Designing an antibody against Psb28

The binder in this study covers a patch of Psb28, a photosystem II assembly factor, made of a strand bearing arginines, the loop that follows it, and a helix that mixes greasy and acidic side chains. The binder is an antibody Fv, a pair of heavy-chain and light-chain variable domains.

Target sequence: MGAMAEIQFIRGINEEVVPDVRLTRARDGSSGQAMFYFDNPKIVQEGNLEVTGMYMVDEEGEIVTRDVNAKFINGQPVAIEATYTMRSPQEWDRFIRFMDRYAASHGLGFQKSENS

Starting design: VH: QVQLQQSDAELVKPGASVKISCKASGYIYTGDEMHWAKQKPEQGLEWIGYIDLDDGDTKYNEKFKGKATLTADKSSSTAYMQLNSLTSEDSAVYFCKRLYKNHWGQGTTLTVSS VL: DIQMTQSPASLSVSVGETVTITCRASENINNFLAWYQQKQGKSPQLLVYAEPPRVDGVPSRFSGSGSGTQYSLKINSLQSEDFGSYYCQHLYYDPLTFGGGTRLEIK

Backbone model:
């Protein structure tokens, strides 16, 4: 078990589907949000709908959000959306450190200038 | 490893335009904002504005509307600031800075001289 | 627009002294404030936020405090490498304005 960054819906079980992530600022400026979209994630494919949170785990520990919702088409779960709200600059920094590690661990296509 | 690399210093004549670049390293997030600041010699920092590196949305300090134009090329992870109708008041060091990573570029010195 | 009033504008002090630099915001910024250090000829660098930092690599002698509209940067036991300029910036809503800066000089 390396010091890799992972996302989990059940503690200890890595979600292998890489989400789309969007950062936004609240319109009146006081907070930021990271919105995650997991298209057909493994936990959905395996039929487990008892998801109560999302855990972002790296060498510094974990970041948790409980704002996690399944999306359904024709009564079938097809996606998970999660929202993590950052209410301080320190939370922004911590989240970005996680995301940089997560991107590196999963070989995302933006890595041309960073990895060595 | 350099996180933000700005273009080289410029020496230009009054009335000209200049385009300063800022290339980001690493992952570019959807909603990632590149901010710009101006610092005249022996003076403080002024916030110019930002551009969203994903969709190109911009916000300007009113003082710099008409003077600065921000653009970005997502495919090269590069933000640009064009300064128009240059005067000696535009002589300064210009910095780029990513909001969420809170890292600064090395600065680009602009000298406007006749 | 939020106005940031930073004081003092300059300060002449000796190594080993304790320094306090202040920023006042014209309205509540909910602790969304950063302090930067800038050495001559260099870019600014993040030092601390409004509250004690989790920023690796910044000496513990630097600490931020404050809330609402009043914020302070404290430098305990000043070192020779601490001389330079210091700026606050609010991170609340646009424009993200800076304080006027404080030049810290050796006495």
């Amino acid at each position: 078990m390396g010091a890799m960054a992972e996302i989990q819906f059940i503690r200890g079980i890595n979600e292998e589907v890489v989400p789309d992530v969007r950062l936004t600022r609240a319109r009146d400026g006081s907070s930021g949000q990271a919105m995650f979209y997991f298209d057909n994630p493994k936990i959905v494919q395996e039929g487990n709908l008892e998801v109560t949170g999302m855990y972002m785990v790296d060498e510094e520990g974990e970041i948790v959000t409980r704002d996690v919702n399944a999306k359904f088409i024709n009564g079938q779960p097809v996606a998970i959306e999660a929202t993590y709200t950052m209410r301080s600059p320190q939370e922004w920094d911590r989240f970005i450190r996680f995301m940089d590690r997560y991107a590196a661990s999963h070989g995302l296509g933006f890595q041309k200038s960073e990895n060595s | 490893q350099v996180q933000l690399q700005q273009s080289d210093a410029e020496l230009v004549k009054p009335g000209a335009s200049v385009k300063i670049s800022c290339k980001a390293s690493g992952y570019i997030y959807t909603g990632d904002e590149m901010h710009w600041a101006k610092q005249k010699p022996e003076q403080g920092l002024e916030w110019i504005g930002y551009i969203d590196l994903d969709d190109g949305d911009t916000k300007y300090n009113e003082k710099f509307k008409g003077k600065a134009t921000l653009t970005a090329d997502k495919s090269s992870s590069t933000a640009y600031m064009q300064l128009n109708s240059l005067t000696s008041e535009d002589s300064a060091v210009y910095f780029c800075k990513r909001l969420y990573k809170n890292h600064w570029g090395q600065g680009t010195t602009l000298t406007v001289s006749s | 627009d939020i106005q940031m009033t930073q004081s003092p504008a300059s300060l002449s002090v000796s190594v080993g002294e304790t320094v306090t630099i202040t920023c006042r915001a014209s309205e509540n910024i909910n602790n969304f404030l950063a302090w930067y250090q800038q050495k001559q000829g260099k870019s600014p660098q993040l030092l601390v936020y409004a509250e004690p930092p989790r920023v690796d690599g910044v000496p513990s002698r630097f600490s931020g405090s404050g809330s609402g509209t009043q914020y302070s940067l404290k430098i305990n036991s000043l070192q020779s490498e601490d001389f330079g300029s210091y700026y606050c910036q609010h991170l609340y809503y646009d424009p993200l304005t800076f304080g006027g800066g404080t030049r810290l000089e050796i006495k």

Numbering runs sequentially along each chain, and residues without a heavy-chain or light-chain label belong to the target. All structures and outcomes here come from computation, and none has been checked by experiment. Each variant is built on and compared with the baseline, the best design up to that point.

Problem: Light-chain Y49, a framework residue, lies against P89, Q90 and D93 on the helix and hydrogen-bonds to D93. What does Y to I at position 49 do?

Solution: Predicted binding is much weaker, and the variant cannot be placed reliably. Isoleucine has neither the flat ring nor the hydroxyl, so it probably gives up both packing and the hydrogen bond.

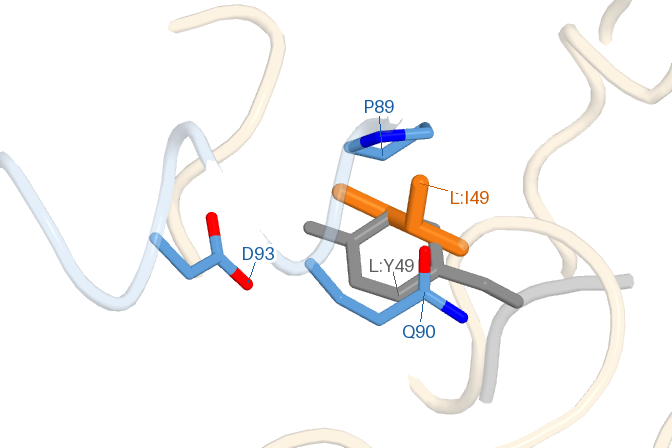
Light-chain Y to I at position 49, overlaid on the baseline pose near P89, Q90 and D93, with the old side chain gray, the new one orange and target residues blue. Throughout, dashed lines are the polar contacts of just the one model drawn; some don't hold up in repeat predictions, and the text doesn't count them.

Problem: Heavy-chain Y29, in CDR-H1, touches L23, I96 and M99 and hydrogen-bonds to D100. How does Y to F at position 29 fare?

Solution: The model gives weaker binding and an uncertain pose. Phenylalanine differs only in lacking the hydroxyl, which suggests that the bond to D100 matters.

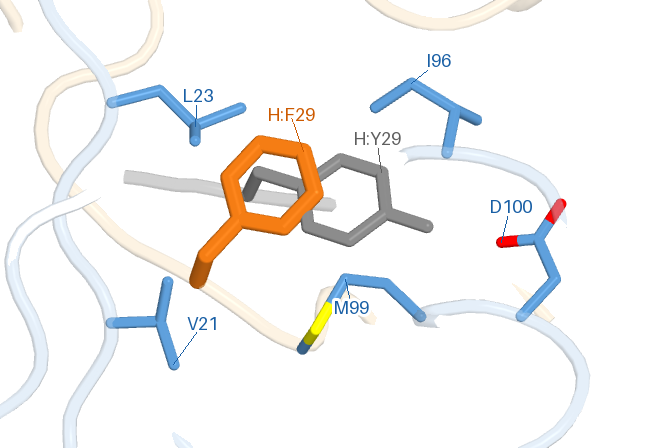
Heavy-chain Y to F at position 29, with L23, I96, M99 and D100.

Problem: Light-chain F32, in CDR-L1, rests against S30, R87, S88, P89 and W92. What follows from F to D at position 32?

Solution: Computed binding falls sharply, and no dependable pose emerges. Although R87 is nearby, a short, charged aspartate seems a poor substitute for a ring beside proline and tryptophan.

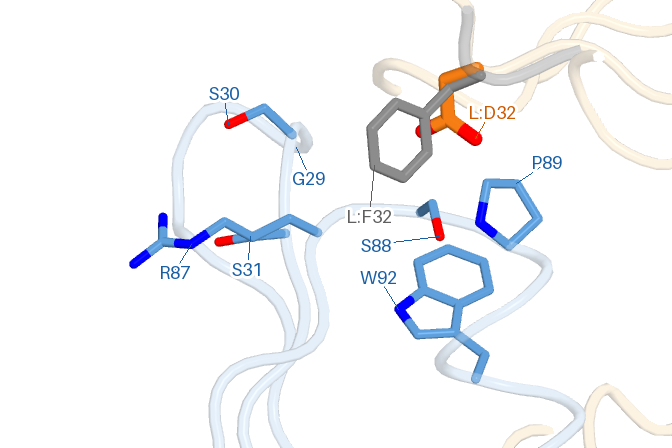
Light-chain F to D at position 32, overlaid on the baseline pose near S30, R87, P89 and W92.

Problem: Heavy-chain Y29 spans L23 on the strand and I96, M99 and D100 on the helix. What about Y to W at position 29?

Solution: This variant is predicted to bind far more weakly, with its placement unresolved. Tryptophan may be too bulky here, and its ring NH is unlikely to sit where the hydroxyl does.

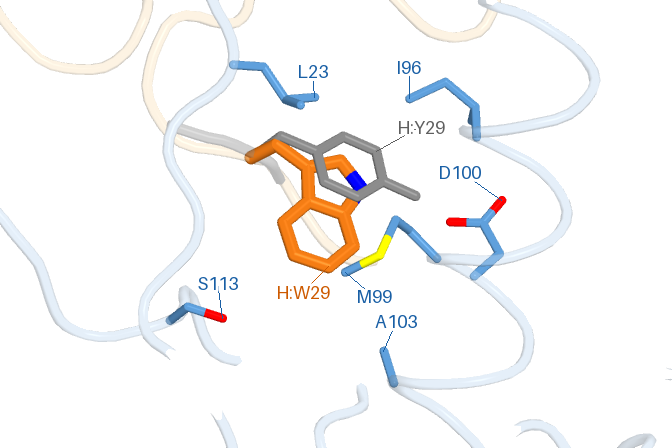
Heavy-chain Y to W at position 29, with L23, I96, M99 and D100.

Problem: Heavy-chain Y27 leans on A103 and L108, where the helix gives way to a loop. What is the effect of Y to E at position 27?

Solution: Expected binding is much weaker, and the model settles on no clear arrangement. These nonpolar neighbors probably suit a ring and offer nothing to balance a negative charge.

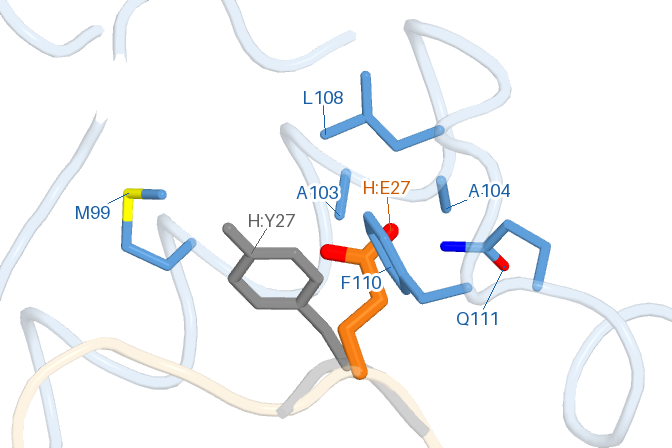
Heavy-chain Y to E at position 27, overlaid on the baseline pose near A103 and L108.

Problem: Light-chain R54, in CDR-L2, makes no consistent contact with the target. Does R to P at position 54 change anything?

Solution: Predicted binding drops steeply, and the pose becomes unreliable. Contacts do not explain this, though proline could distort the backbone close to light-chain Y49.

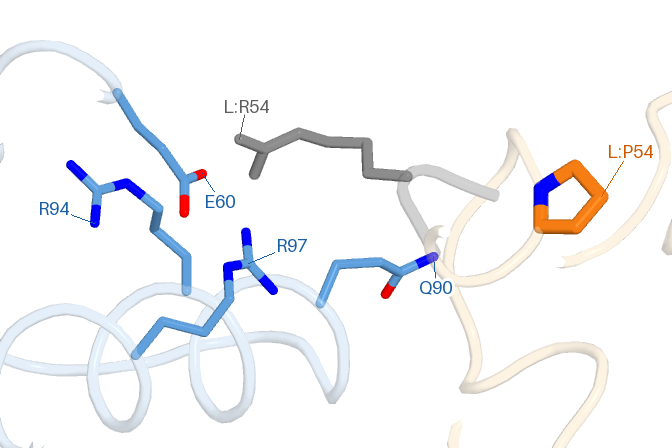
Light-chain R to P at position 54, overlaid on the baseline pose near E60, Q90, R94 and R97.

Problem: Heavy-chain L99, in CDR-H3, lies along R25. How does L to P at position 99 turn out?

Solution: Binding comes out weaker in the prediction, without a trustworthy pose. Proline has less reach toward the arginine and may also bend a loop whose next residues, heavy-chain Y100 and K101, contact the helix.

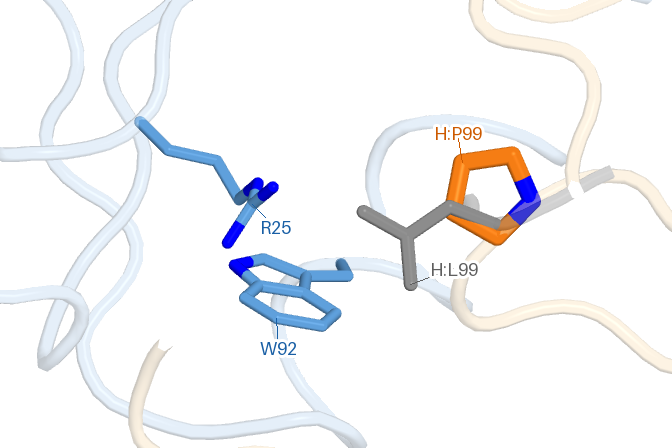
Heavy-chain L to P at position 99, overlaid on the baseline pose near R25 and W92.

Problem: Heavy-chain Y29 combines contact with L23, I96 and M99 with a hydrogen bond to D100. What comes of Y to E at position 29?

Solution: Modelled binding is far weaker, and the binder's position is left in doubt. Glutamate would put a charge among greasy residues and beside another acid. Together, the substitutions here suggest a need for both tyrosine's ring and its hydroxyl.

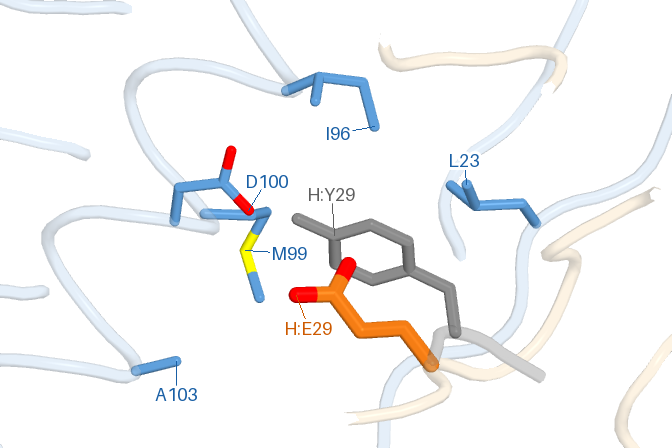
Heavy-chain Y to E at position 29, overlaid on the baseline pose near L23, I96, M99 and D100.

Problem: Light-chain F32 sits between S30 and the group of R87, S88, P89 and W92. What happens with F to W at position 32?

Solution: Predicted binding is much stronger, and this variant becomes the baseline. The tryptophan keeps R87, S88, P89 and W92 but loses S30. With no new partners, the gain may come from a broader ring covering the same surface more fully.

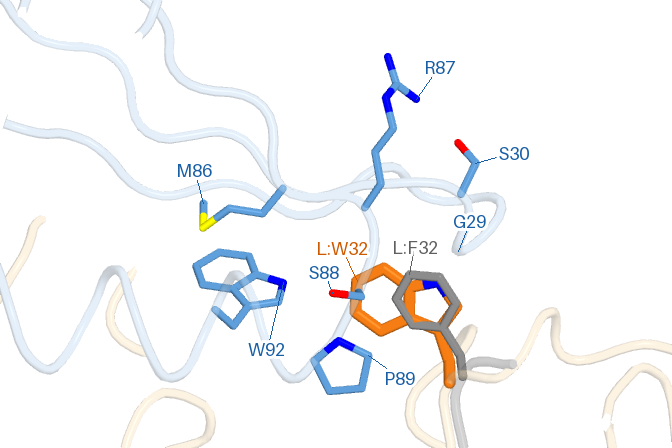
Light-chain F to W at position 32, with S30, R87, S88, P89 and W92.

Problem: Heavy-chain E33 forms a salt bridge with R25. Where does E to Q at position 33 lead?

Solution: It leads to much weaker computed binding and no well-defined pose. Glutamine is about the same size but neutral, so the lost charge pairing is the likely cause.

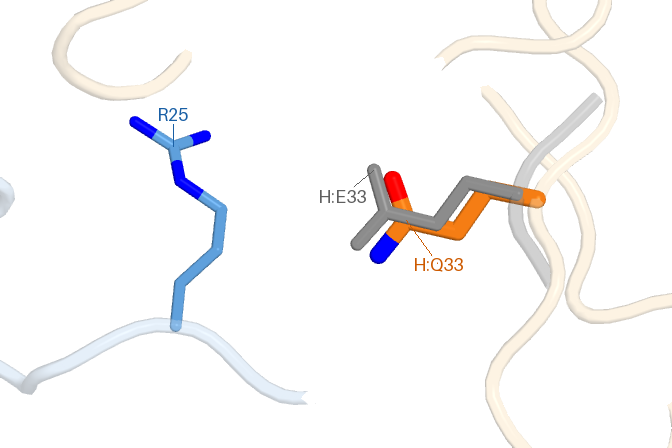
Heavy-chain E to Q at position 33, with R25.

Problem: Light-chain Y92, in CDR-L3, touches G29 in the target's loop. What does Y to V at position 92 bring?

Solution: The prediction is for far weaker binding. Valine still touches G29, but heavy-chain K101 loses contact with I96 and light-chain L91 with P89. The tyrosine may help seat the binder in a way that a small, branched side chain cannot.

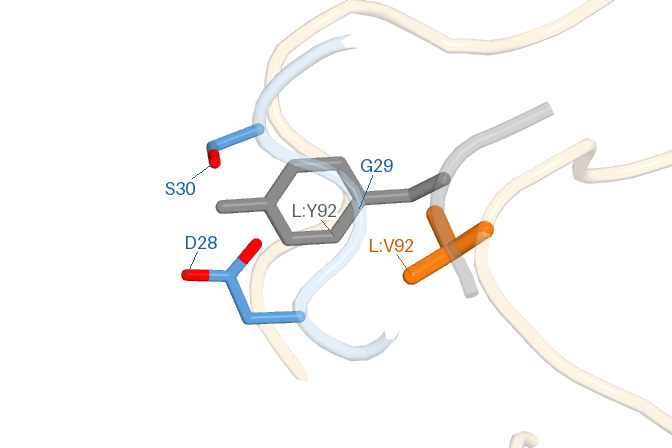
Light-chain Y to V at position 92, with D28, G29 and S30.

Problem: Heavy-chain G31 only grazes L23. What is the result of G to P at position 31?

Solution: Expected binding weakens greatly, and no pose is convincing. So slight a contact hardly accounts for that. Glycine allows backbone angles that proline forbids, so the mutation may deform the loop carrying heavy-chain Y27, Y29 and T30.

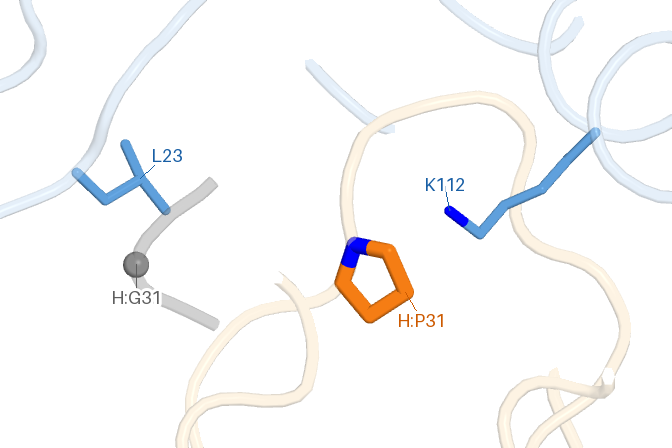
Heavy-chain G to P at position 31, overlaid on the baseline pose near L23 and K112.

Problem: Light-chain Y92 meets the target at G29. How does Y to I at position 92 compare?

Solution: Binding is again predicted to be much weaker. Isoleucine keeps the contact and even adds a backbone-to-backbone hydrogen bond with G29, so the contacts leave the loss unexplained. Like valine, it branches close to the backbone and lacks a ring, and either feature could be responsible.

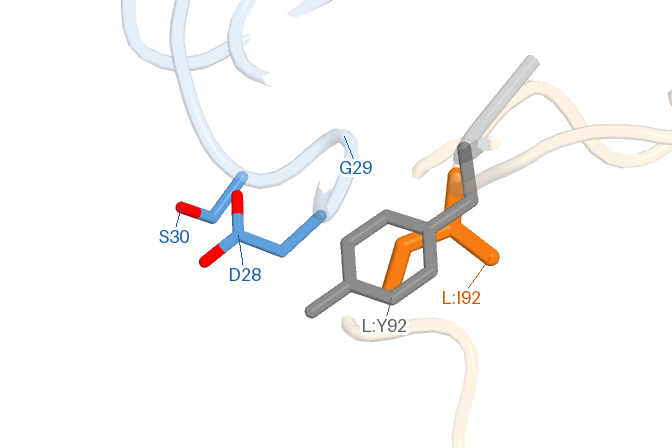
Light-chain Y to I at position 92, with D28, G29 and S30.

Problem: Light-chain W32 covers R87, S88, P89 and W92. What does W to L at position 32 do?

Solution: Modelled binding is far weaker. The pose shifts, and leucine touches D28 instead. Heavy-chain T30 loses its contact with R22 and its backbone hydrogen bond with L23, while heavy-chain E33 trades R25 for R27. New contacts, from heavy-chain Y29 to I96 and heavy-chain L99 to R25, do not compensate. Being greasy appears insufficient here without a broad aromatic face.

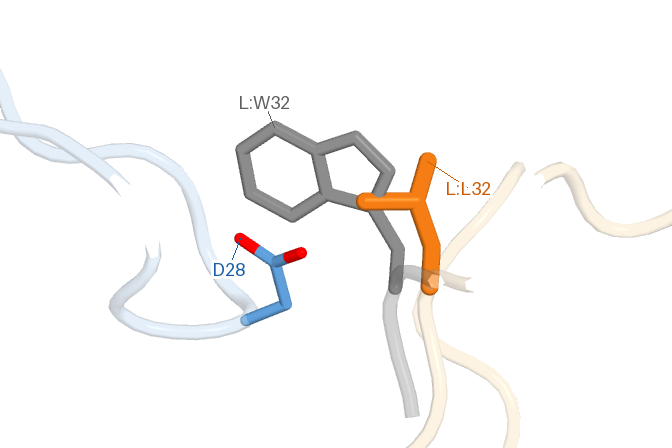
Light-chain W to L at position 32 near D28, with the previous binder overlaid on the new pose.

Problem: Light-chain P52, in CDR-L2, makes a backbone hydrogen bond to Q90. What follows from P to G at position 52?

Solution: Predicted binding is stronger, and the mutation is kept. Glycine only brushes Q90, while light-chain W32 gains S30 and light-chain L91 loses P89. Neighboring light-chain E51 makes a backbone hydrogen bond to Q90 in this design. A more flexible loop may settle better against the helix, though the contacts alone do not establish why.

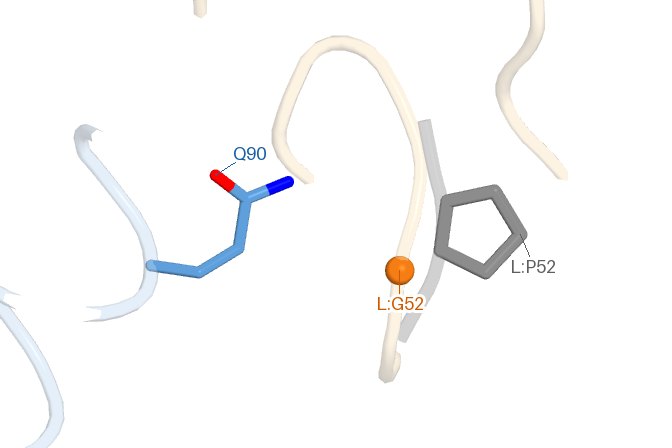
Light-chain P to G at position 52, with Q90.

The best design carries two light-chain mutations, F to W at position 32 and P to G at position 52. It is predicted to bind much more strongly than the starting design, with moderate confidence in the modelled interface.

Final design: VH: QVQLQQSDAELVKPGASVKISCKASGYIYTGDEMHWAKQKPEQGLEWIGYIDLDDGDTKYNEKFKGKATLTADKSSSTAYMQLNSLTSEDSAVYFCKRLYKNHWGQGTTLTVSS VL: DIQMTQSPASLSVSVGETVTITCRASENINNWLAWYQQKQGKSPQLLVYAEGPRVDGVPSRFSGSGSGTQYSLKINSLQSEDFGSYYCQHLYYDPLTFGGGTRLEIK

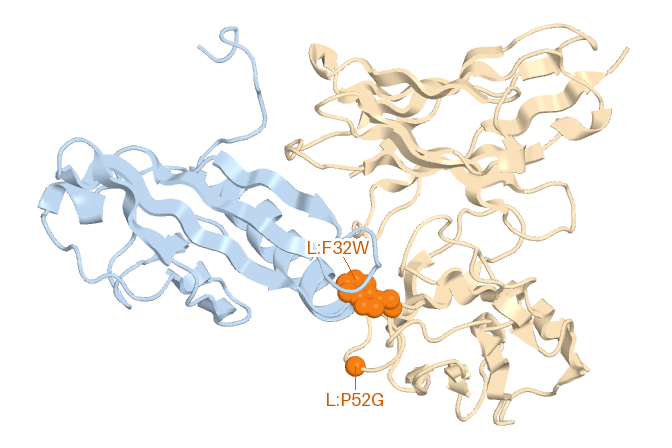
The final complex, with the target pale blue, the binder pale orange and the changed side chains as orange spheres.

The predictions favor aromatic side chains across this surface. Light-chain position 32 does best with tryptophan against R87, S88 and P89. Tyrosine is preferred at light-chain 49 and heavy-chain 29, where it can both pack and hydrogen-bond to the helix's acids, D93 and D100. It also beats the alternatives tried at heavy-chain 27, beside A103 and L108, and light-chain 92, beside G29.

Charge pairing is favored too, with glutamate at heavy-chain 33 facing R25. The final model also pairs light-chain D94 with R25 and heavy-chain K101 with D100, and uses heavy-chain T30 and Y100, though none of these was varied.

The predictions argue against swapping the interface rings for acids or aliphatic side chains, neutralizing heavy-chain E33, or putting proline at heavy-chain 31, heavy-chain 99 or light-chain 54. At light-chain 52, too, they prefer glycine's flexibility to proline.